# Nanobody substitutions against the sporulation protein YlmC

Target, the PRC-barrel protein YlmC from the Terrabacteria group (possibly a single domain): MTQERSTPLVRLADTHLTLASDLDDIRGRDVVDRNGDEVGEVEDLVIDPGERRVRMLEVGSGGFLGIGEKKQLIPVDAVTGVNDVVHIETAREHVASGPEYDPDIVQEPEYAASVYDHYGYPPFWSPGYIYPGFPFYGAGPR

Starting nanobody: QVQLVESGGGLVQVGGSLRLSCVVSGSIDSIRQTGWYRQAPGKRREMVADIFYNGYTEYAGSVKGRFTISRDNAKKTSYLQMNNVKPEDTGVYYCRLIDFDEYWGQGTQVTVSS

Predicted structure:
């Protein structure tokens, strides 16, 4: 199986692309951690245009975590469920300590790798990667 | 209260080998990833090797082919086998564990002498 090292990631808002379903567009929803504590709000989606998949959430905290206004990327692999809010398995303190968001470098493979490493998920270009079926409206993760 | 304790550091000659160990103690739900980072004087801490829950491993380019990460789940221990060491491998090596949060060991010094 050929490893796909770098399909450039882009912010959905910076493209003309639309999501296949309105249910997939979770921008504007609050994000809560594994304990139900607020993390921030989904401000944009980071997508893989080659496979037309959402890879990461751009989440803005608005100073909620006590360290000023900060934006973070969270892999969709961390999402455990979506209803009125987006549920992630990661503790909010660990989200807060993640790599700083920089829209100019979101396309760089090393930046994406650092995000996956921070959360402990195999990168989507790694051998044997299984897309988690984002969003989780019923089937559960694989 | 998860704790990580590294061991196996020390002085090694260029071209030699060392094996670092990291023992995990405490109650953990599941280990998503374990890894090894290092920090040389005056430099940022950098990733050296990771092993993920599914067995996938990743290495910094500077150590690929020379270092091997492995784990023994029964002993709750991670290993970093360092072969053919170079002067640039000198630094403090830290064990890292990710479950739903992040944990670090206190570090073990590796010094490569010529």
């Amino acid at each position: 199986m050929t490893q796909e090292r770098s399909t450039p990631l882009v912010r959905l808002a910076d493209t003309h692309l639309t999501l296949a379903s309105d249910l997939d567009d979770i921008r504007g929803r609050d994000v809560v951690d594994r304990n139900g504590d607020e993390v921030g709000e989904v401000e944009d989606l980071v997508i893989d245009p080659g496979e037309r998949r959402v890879r990461m959430l751009e989440v803005g905290s608005g100073g909620f975590l006590g360290i000023g206004e900060k934006k973070q990327l969270i892999p969709v692999d961390a999402v455990t469920g979506v209803n009125d809010v987006v549920h992630i398995e990661t503790a909010r303190e660990h989200v807060a300590s993640g790599p700083e968001y920089d829209p100019d470098i979101v396309q760089e493979p090393e930046y994406a790798a650092s995000v996956y490493d921070h959360y402990g998920y195999p990168p989507f270009w790694s051998p044997g990667y299984i897309y988690p079926g984002f969003p989780f409206y019923g089937a559960g993760p694989r | 209260q998860v704790q990580l304790v590294e061991s196996g550091g020390g002085l090694v000659q260029v071209g030699g080998s060392l094996r670092l160990s990291c023992v995990v103690s405490g109650s953990i739900d599941s280990i998503r990833q374990t890894g090894w980072y290092r920090q040389a004087p005056g430099k940022r801490r950098e990733m050296v090797a990771d092993i993920f829950y599914n067995g996938y491993t990743e290495y910094a380019g500077s150590v690929k082919g020379r270092f091997t990460i492995s784990r023994d789940n029964a002993k709750k221990t991670s290993y970093l086998q360092m072969n053919n060491v170079k002067p640039e491998d000198t630094g403090v090596y830290y064990c890292r564990l990710i479950d739903f949060d992040e944990y670090w060991g206190q570090g073990t010094q590796v010094t490569v002498s010529s």

The target site comprised loop residues Arg34, Glu89–Ala91, Gly120–Pro123 and Ser126–Gly128, with helical His94 and Asp117–Tyr119. All structures and binding outcomes were computed, and none was checked by experiment. Numbering is sequential along each chain, without an antibody scheme. Every substitution was made in the binder, on the current lead (the best design up to that round).

## The Gly120–Pro122 loop and Arg34

In round 1, Phe52→Tyr probably enhanced recognition of the target, per the model, and it was carried forward. Both rings at this CDR2 position lay against target Gly120, Tyr121 and Pro122, a surface suited to a flat side chain. The added hydroxyl made no identified hydrogen bond, so the contacts did not explain the gain.

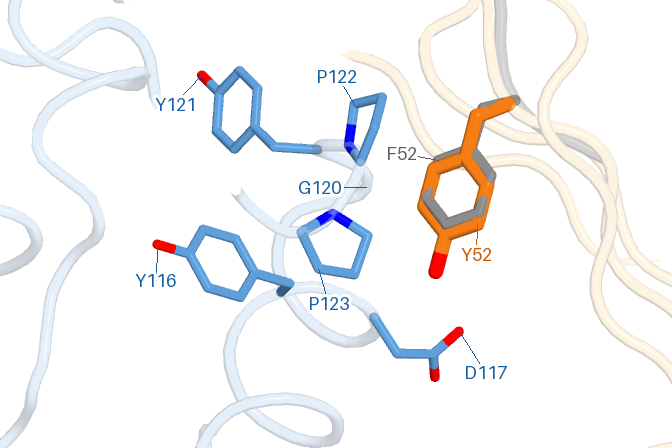
Phe52→Tyr near target Gly120, Tyr121 and Pro122, with the old side chain in gray, the new one in orange and target residues in blue. In every panel, a dashed line is a polar contact in that particular model; the description keeps to bonds found in a majority of the models.

In round 2, Asp29→Tyr seemed highly unfavorable to predicted binding and was dropped. The CDR1 aspartate had only grazed target Arg34, yet the variant could not be placed reliably. Lost charge attraction or a disturbed loop may have contributed, but so faint a contact left the cause unclear.

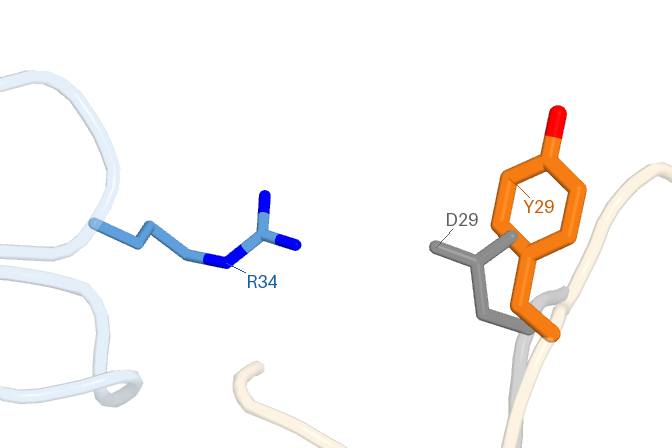
Asp29→Tyr near target Arg34, with the variant superimposed on the earlier pose.

## Contacts around Asp117 and Ala91

Introduced in round 3, Ser30→Arg + Gln33→Lys + Phe100→Gly was a predicted improvement and became the current lead. In CDR1, Lys33 formed a salt bridge with target Asp117, where glutamine had offered a neutral hydrogen bond, and also bonded to its backbone. Position 30 had no stable contact before or after. In CDR3, Gly100 gave up the ring's contacts with target Arg34 and Glu89 but kept the backbone hydrogen bond to Ala91. Binder Ile98 newly touched target Tyr119, and binder Asp99 gained a backbone hydrogen bond to Arg34. No single substitution could be credited.

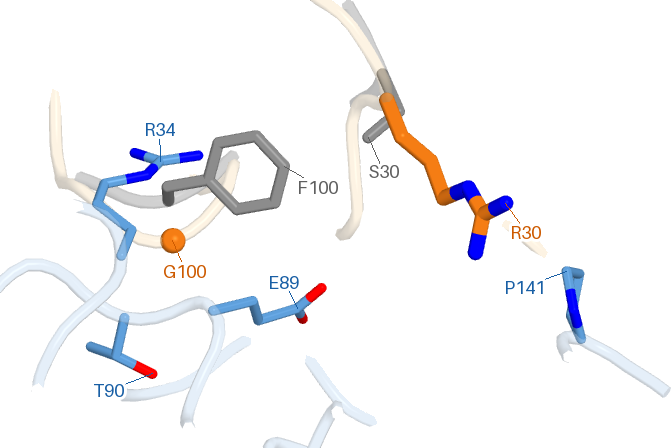
Phe100→Gly and Ser30→Arg with target Arg34, Glu89 and Thr90.

In round 4, the model indicated that Gly100→Tyr probably left recognition intact, and glycine stayed. Tyrosine kept the backbone bond to target Ala91, touched Glu89 and hydrogen-bonded to Arg34. However, binder Asp99 lost its backbone bond to Arg34, and binder Asn54 lost contact with target Pro122. The gains and losses may have canceled.

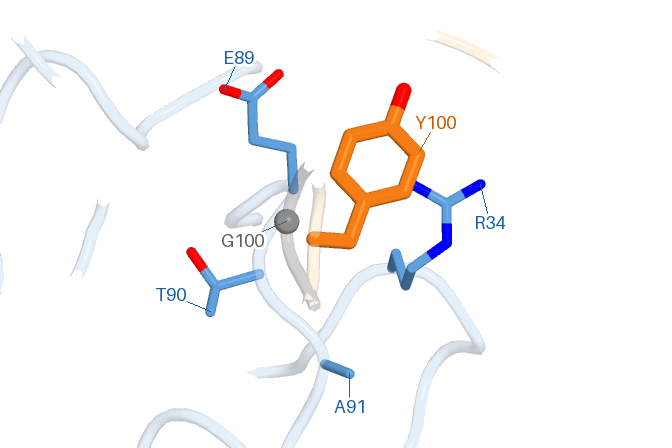
Gly100→Tyr beside target Arg34, Glu89 and Ala91.

## Side chains facing Tyr121, Arg34 and Asp117

In round 5, Tyr52→Met appeared strongly unfavorable to modeled binding and was discarded. Tyrosine had covered target Gly120–Pro122, whereas methionine yielded no dependable binding geometry. A flexible hydrophobic chain was apparently a poor replacement for a rigid aromatic face.

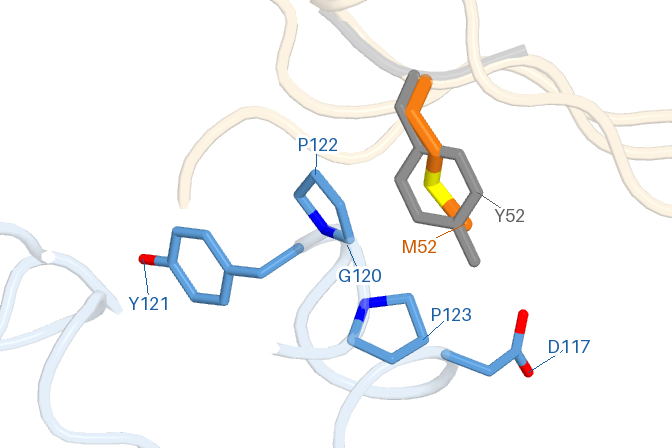
Tyr52→Met beside target Gly120, Tyr121 and Pro122.

In round 6, Asp99→Ile was a large predicted setback and was not kept. The CDR3 aspartate had held target Arg34 through a salt bridge and a backbone hydrogen bond. Isoleucine cannot pair with a positive charge, which plausibly explained why the model found no convincing complex.

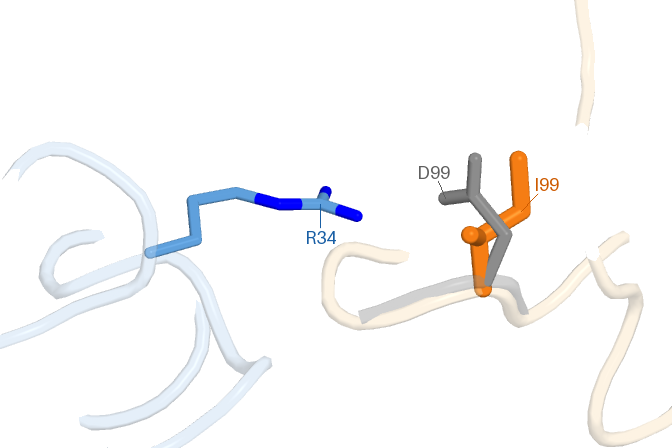
Asp99→Ile near target Arg34, with the variant overlaid on the earlier pose.

In round 7, Arg32→Tyr probably impaired recognition, according to the model, so arginine remained. Both side chains at this CDR1 position touched target Gly120 and Tyr121, but tyrosine replaced the salt bridge to Glu89 with a hydrogen bond and close contact. The ring may have fitted this spot too poorly to offset the lost charge pairing.

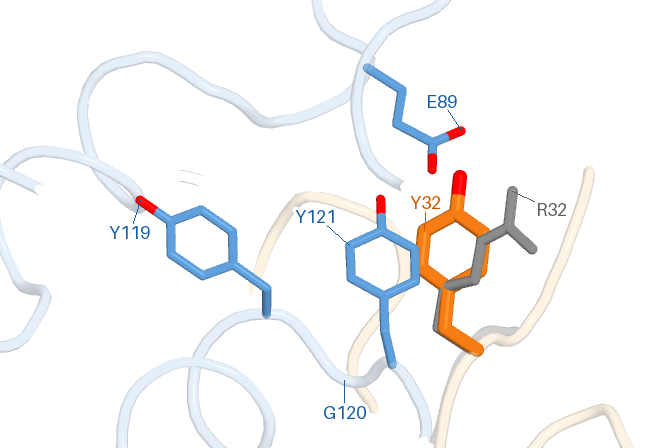
Arg32→Tyr among target Glu89, Tyr119, Gly120 and Tyr121.

In round 8, Asn54→Gly + Arg96→Leu + Asp101→Gly looked very unfavorable to computed binding and was set aside. In the current lead, Asn54 touched target Pro122, Arg96 formed a salt bridge with target Asp117, and Asp101 rested against target Ala91. The variant had no reliable placement. Losing the CDR3 salt bridge was one possible cause, but two new glycines could also have loosened the loops.

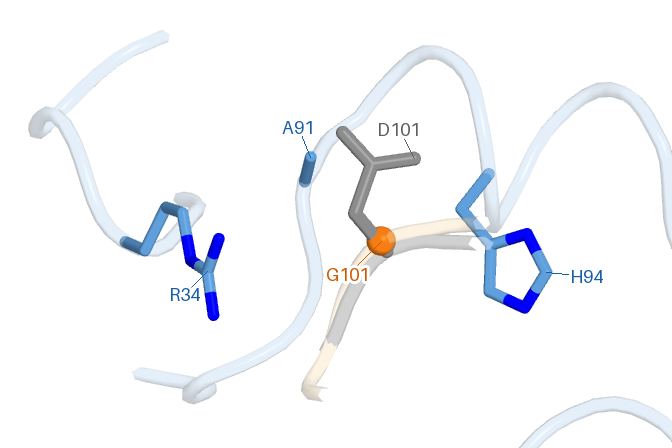
Asp101→Gly near target Arg34, Ala91 and His94.

In round 9, Tyr52→Ala + Arg96→Thr + Glu102→Arg was a severe setback for predicted binding, and the lead stood. It removed the ring over target Gly120–Pro122 and a salt bridge to Asp117, and reversed the charge beside target His94. No credible complex emerged. Given round 5, losing the ring might have sufficed, though the effects were not separated.

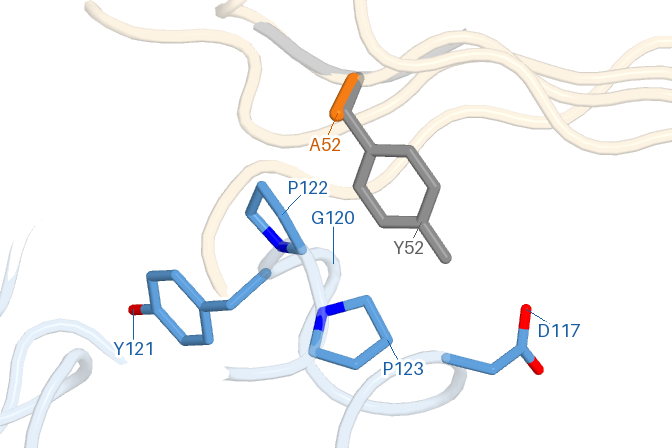
Tyr52→Ala near target Gly120–Pro123, with the variant superimposed on the earlier pose.

## CDR1 beside Glu89

In round 10, the model suggested that Arg32→Leu greatly enhanced recognition, and this variant became the current lead. Leucine gave up the salt bridge but nestled against target Glu89, Gly120 and Tyr121. Binder Lys33 lost some close contact with target Asp117, and binder Ile98 no longer touched Tyr119. A compact nonpolar side chain may have filled this spot without the cost of burying a charge. In this design, binder Arg30 formed a salt bridge with Glu89.

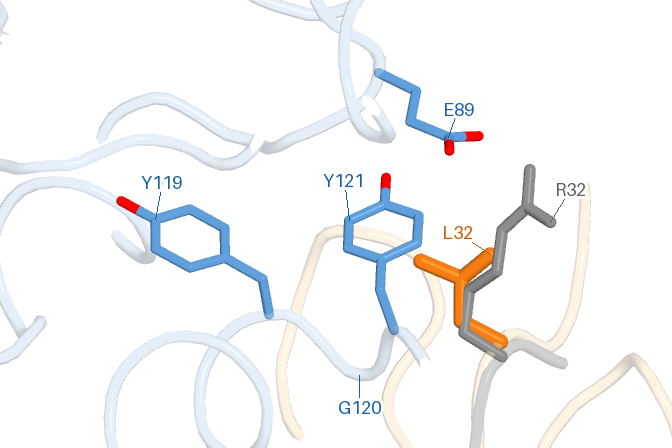
Arg32→Leu among target Glu89, Tyr119, Gly120 and Tyr121.

In round 11, Arg30→Tyr seemed unfavorable to predicted binding and was not retained. The salt bridge to target Glu89 disappeared, and tyrosine found no lasting contact in its place. With position 32 now uncharged, that glutamate presumably relied on Arg30 as its partner.

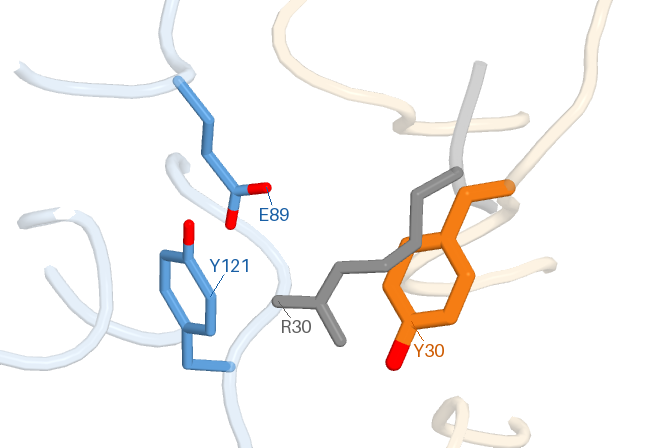
Arg30→Tyr near target Glu89 and Tyr121.

In round 12, Leu32→Val was a modeled setback, so leucine stayed. Valine still touched target Gly120 and Tyr121 but no longer reached Glu89, while binder Ile98 regained contact with target Tyr119. Being nonpolar was apparently not enough, and leucine's extra length probably mattered.

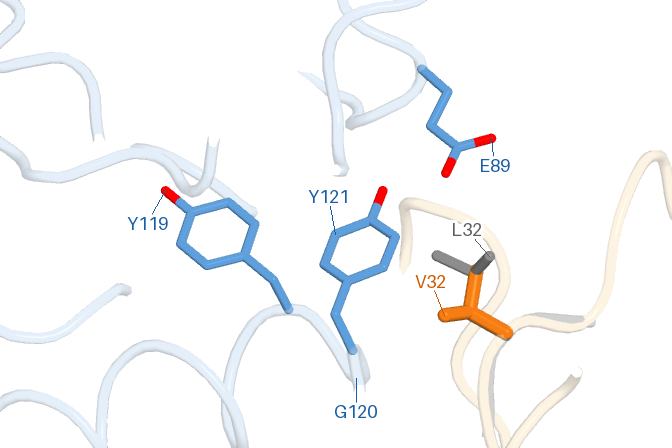
Leu32→Val beside target Glu89, Gly120 and Tyr121.

In round 13, Arg30→Lys + Asn54→Ile + Glu102→Gln probably impaired recognition, per the model, and was dropped. Lysine retained the charge but not the salt bridge to target Glu89. Ile54 lay against target Pro122, which asparagine had only brushed in this lead, and Gln102 kept the contact with His94. Binder Leu32 lost touch with Glu89, and binder Tyr53 with Pro122. Weaker engagement of Glu89 would fit rounds 11 and 12, but was not isolated here.

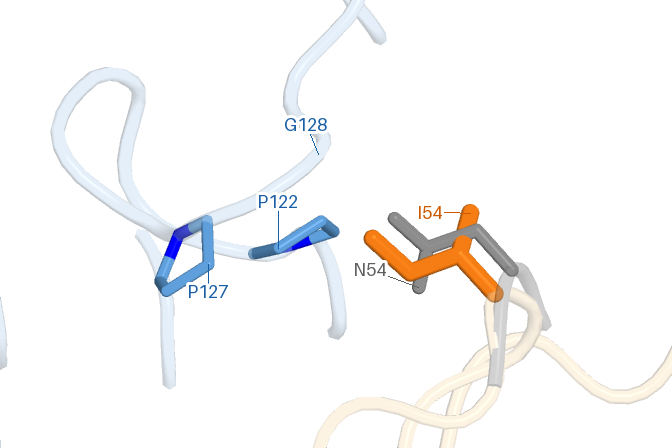
Asn54→Ile near target Pro122, Pro127 and Gly128.

## The surface from Gly120 to Pro123

In round 14, Leu32→Phe + Tyr52→Trp + Tyr53→Gln appeared unfavorable to computed binding and was not adopted. Phe32 touched the same target residues as leucine. Trp52 traded contact with target Gly120 for Pro123 and hydrogen-bonded to the Tyr121 backbone. Gln53 lost the tyrosine's contact with Pro122, while binder Ile98 picked up target Tyr119. This round alone could not assign the loss.

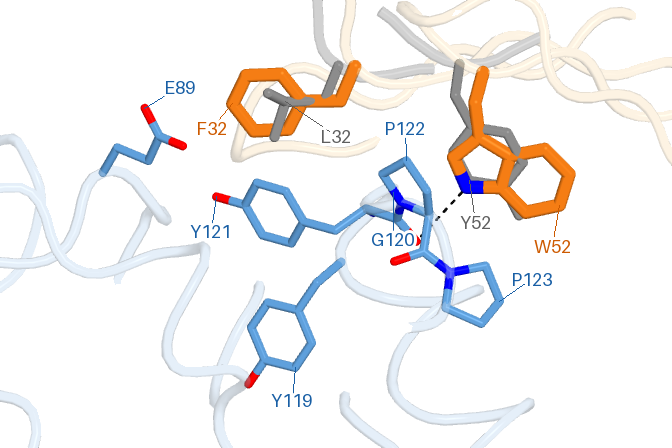
Tyr52→Trp and Leu32→Phe with target Glu89 and Tyr119–Pro123.

In round 15, Tyr52→Trp alone was a neutral change for predicted binding, and tyrosine remained. The larger ring again covered target Tyr121–Pro123 and bonded to the Tyr121 backbone, perhaps compensating for leaving Gly120. This suggested that the loss in round 14 involved Phe32, Gln53 or the combination.

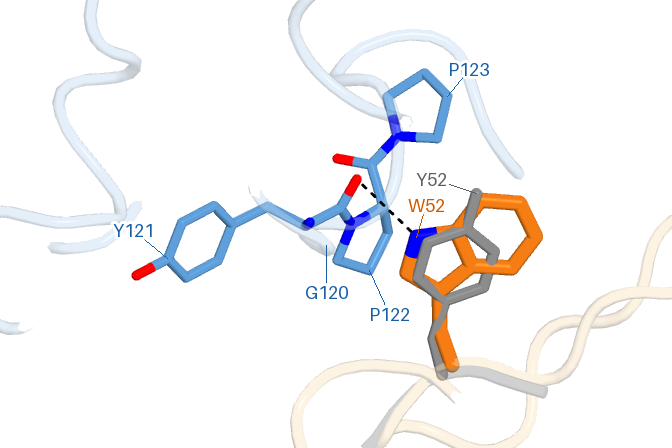
Tyr52→Trp along target Gly120, Tyr121, Pro122 and Pro123.

In round 16, the model indicated that Leu32→Lys + Asp50→Val + Tyr52→Lys badly impaired recognition, and the lead was unchanged. The variant could not be positioned with confidence. Valine removed a negative charge close to target Asp117, which might have helped in principle. However, flexible charged lysines replaced the leucine and ring that had covered target Gly120 and Tyr121, a likely reason for the loss.

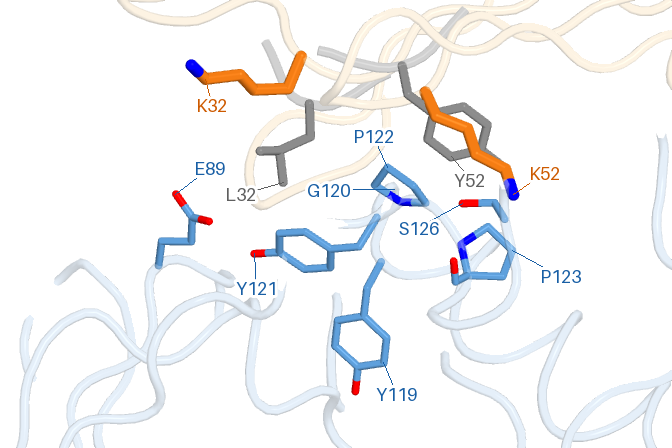
Tyr52→Lys and Leu32→Lys near target Glu89 and Tyr119–Pro123, with the variant overlaid on the earlier pose.

## The assembled interface

The best design overall came from round 10 and carried Ser30→Arg + Arg32→Leu + Gln33→Lys + Phe52→Tyr + Phe100→Gly. Its interface was modeled with confidence, and its predicted binding was far better than that of the starting nanobody.

Final nanobody: QVQLVESGGGLVQVGGSLRLSCVVSGSIDRILKTGWYRQAPGKRREMVADIYYNGYTEYAGSVKGRFTISRDNAKKTSYLQMNNVKPEDTGVYYCRLIDGDEYWGQGTQVTVSS

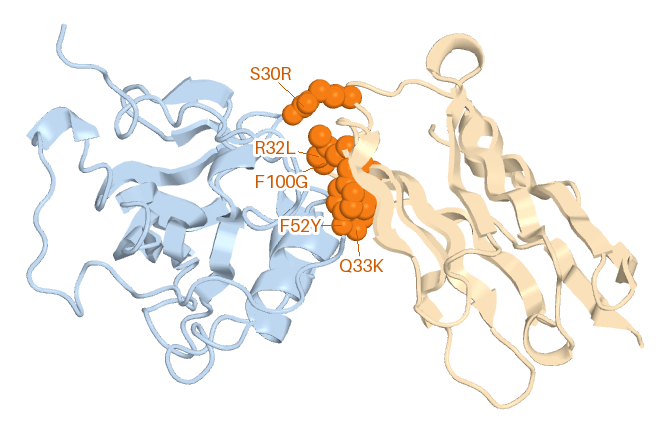
The final complex, with the target in pale blue, the binder in pale orange and side chains that differ from the start as orange spheres.

The predictions favored covering target Gly120–Pro122 with a medium-sized aliphatic side chain at binder position 32 and an aromatic ring at 52. Leucine did best at 32, while tyrosine and tryptophan were comparable at 52. Binder Tyr53 and Tyr56 extended this coverage over target Pro122, Ser126 and Pro127.

Around that patch, the favored design paired opposite charges: binder Arg30 with target Glu89, binder Lys33 and Arg96 with target Asp117, and binder Asp99 with target Arg34. Only positions 30 and 99 of these were probed alone. Binder position 100 bonded to target Ala91 through its backbone and accepted either glycine or tyrosine.

The predictions argued against a nonaromatic residue at binder position 52, valine or tyrosine at 32, tyrosine at 29, and replacements that broke the salt bridges from Arg30 or Asp99.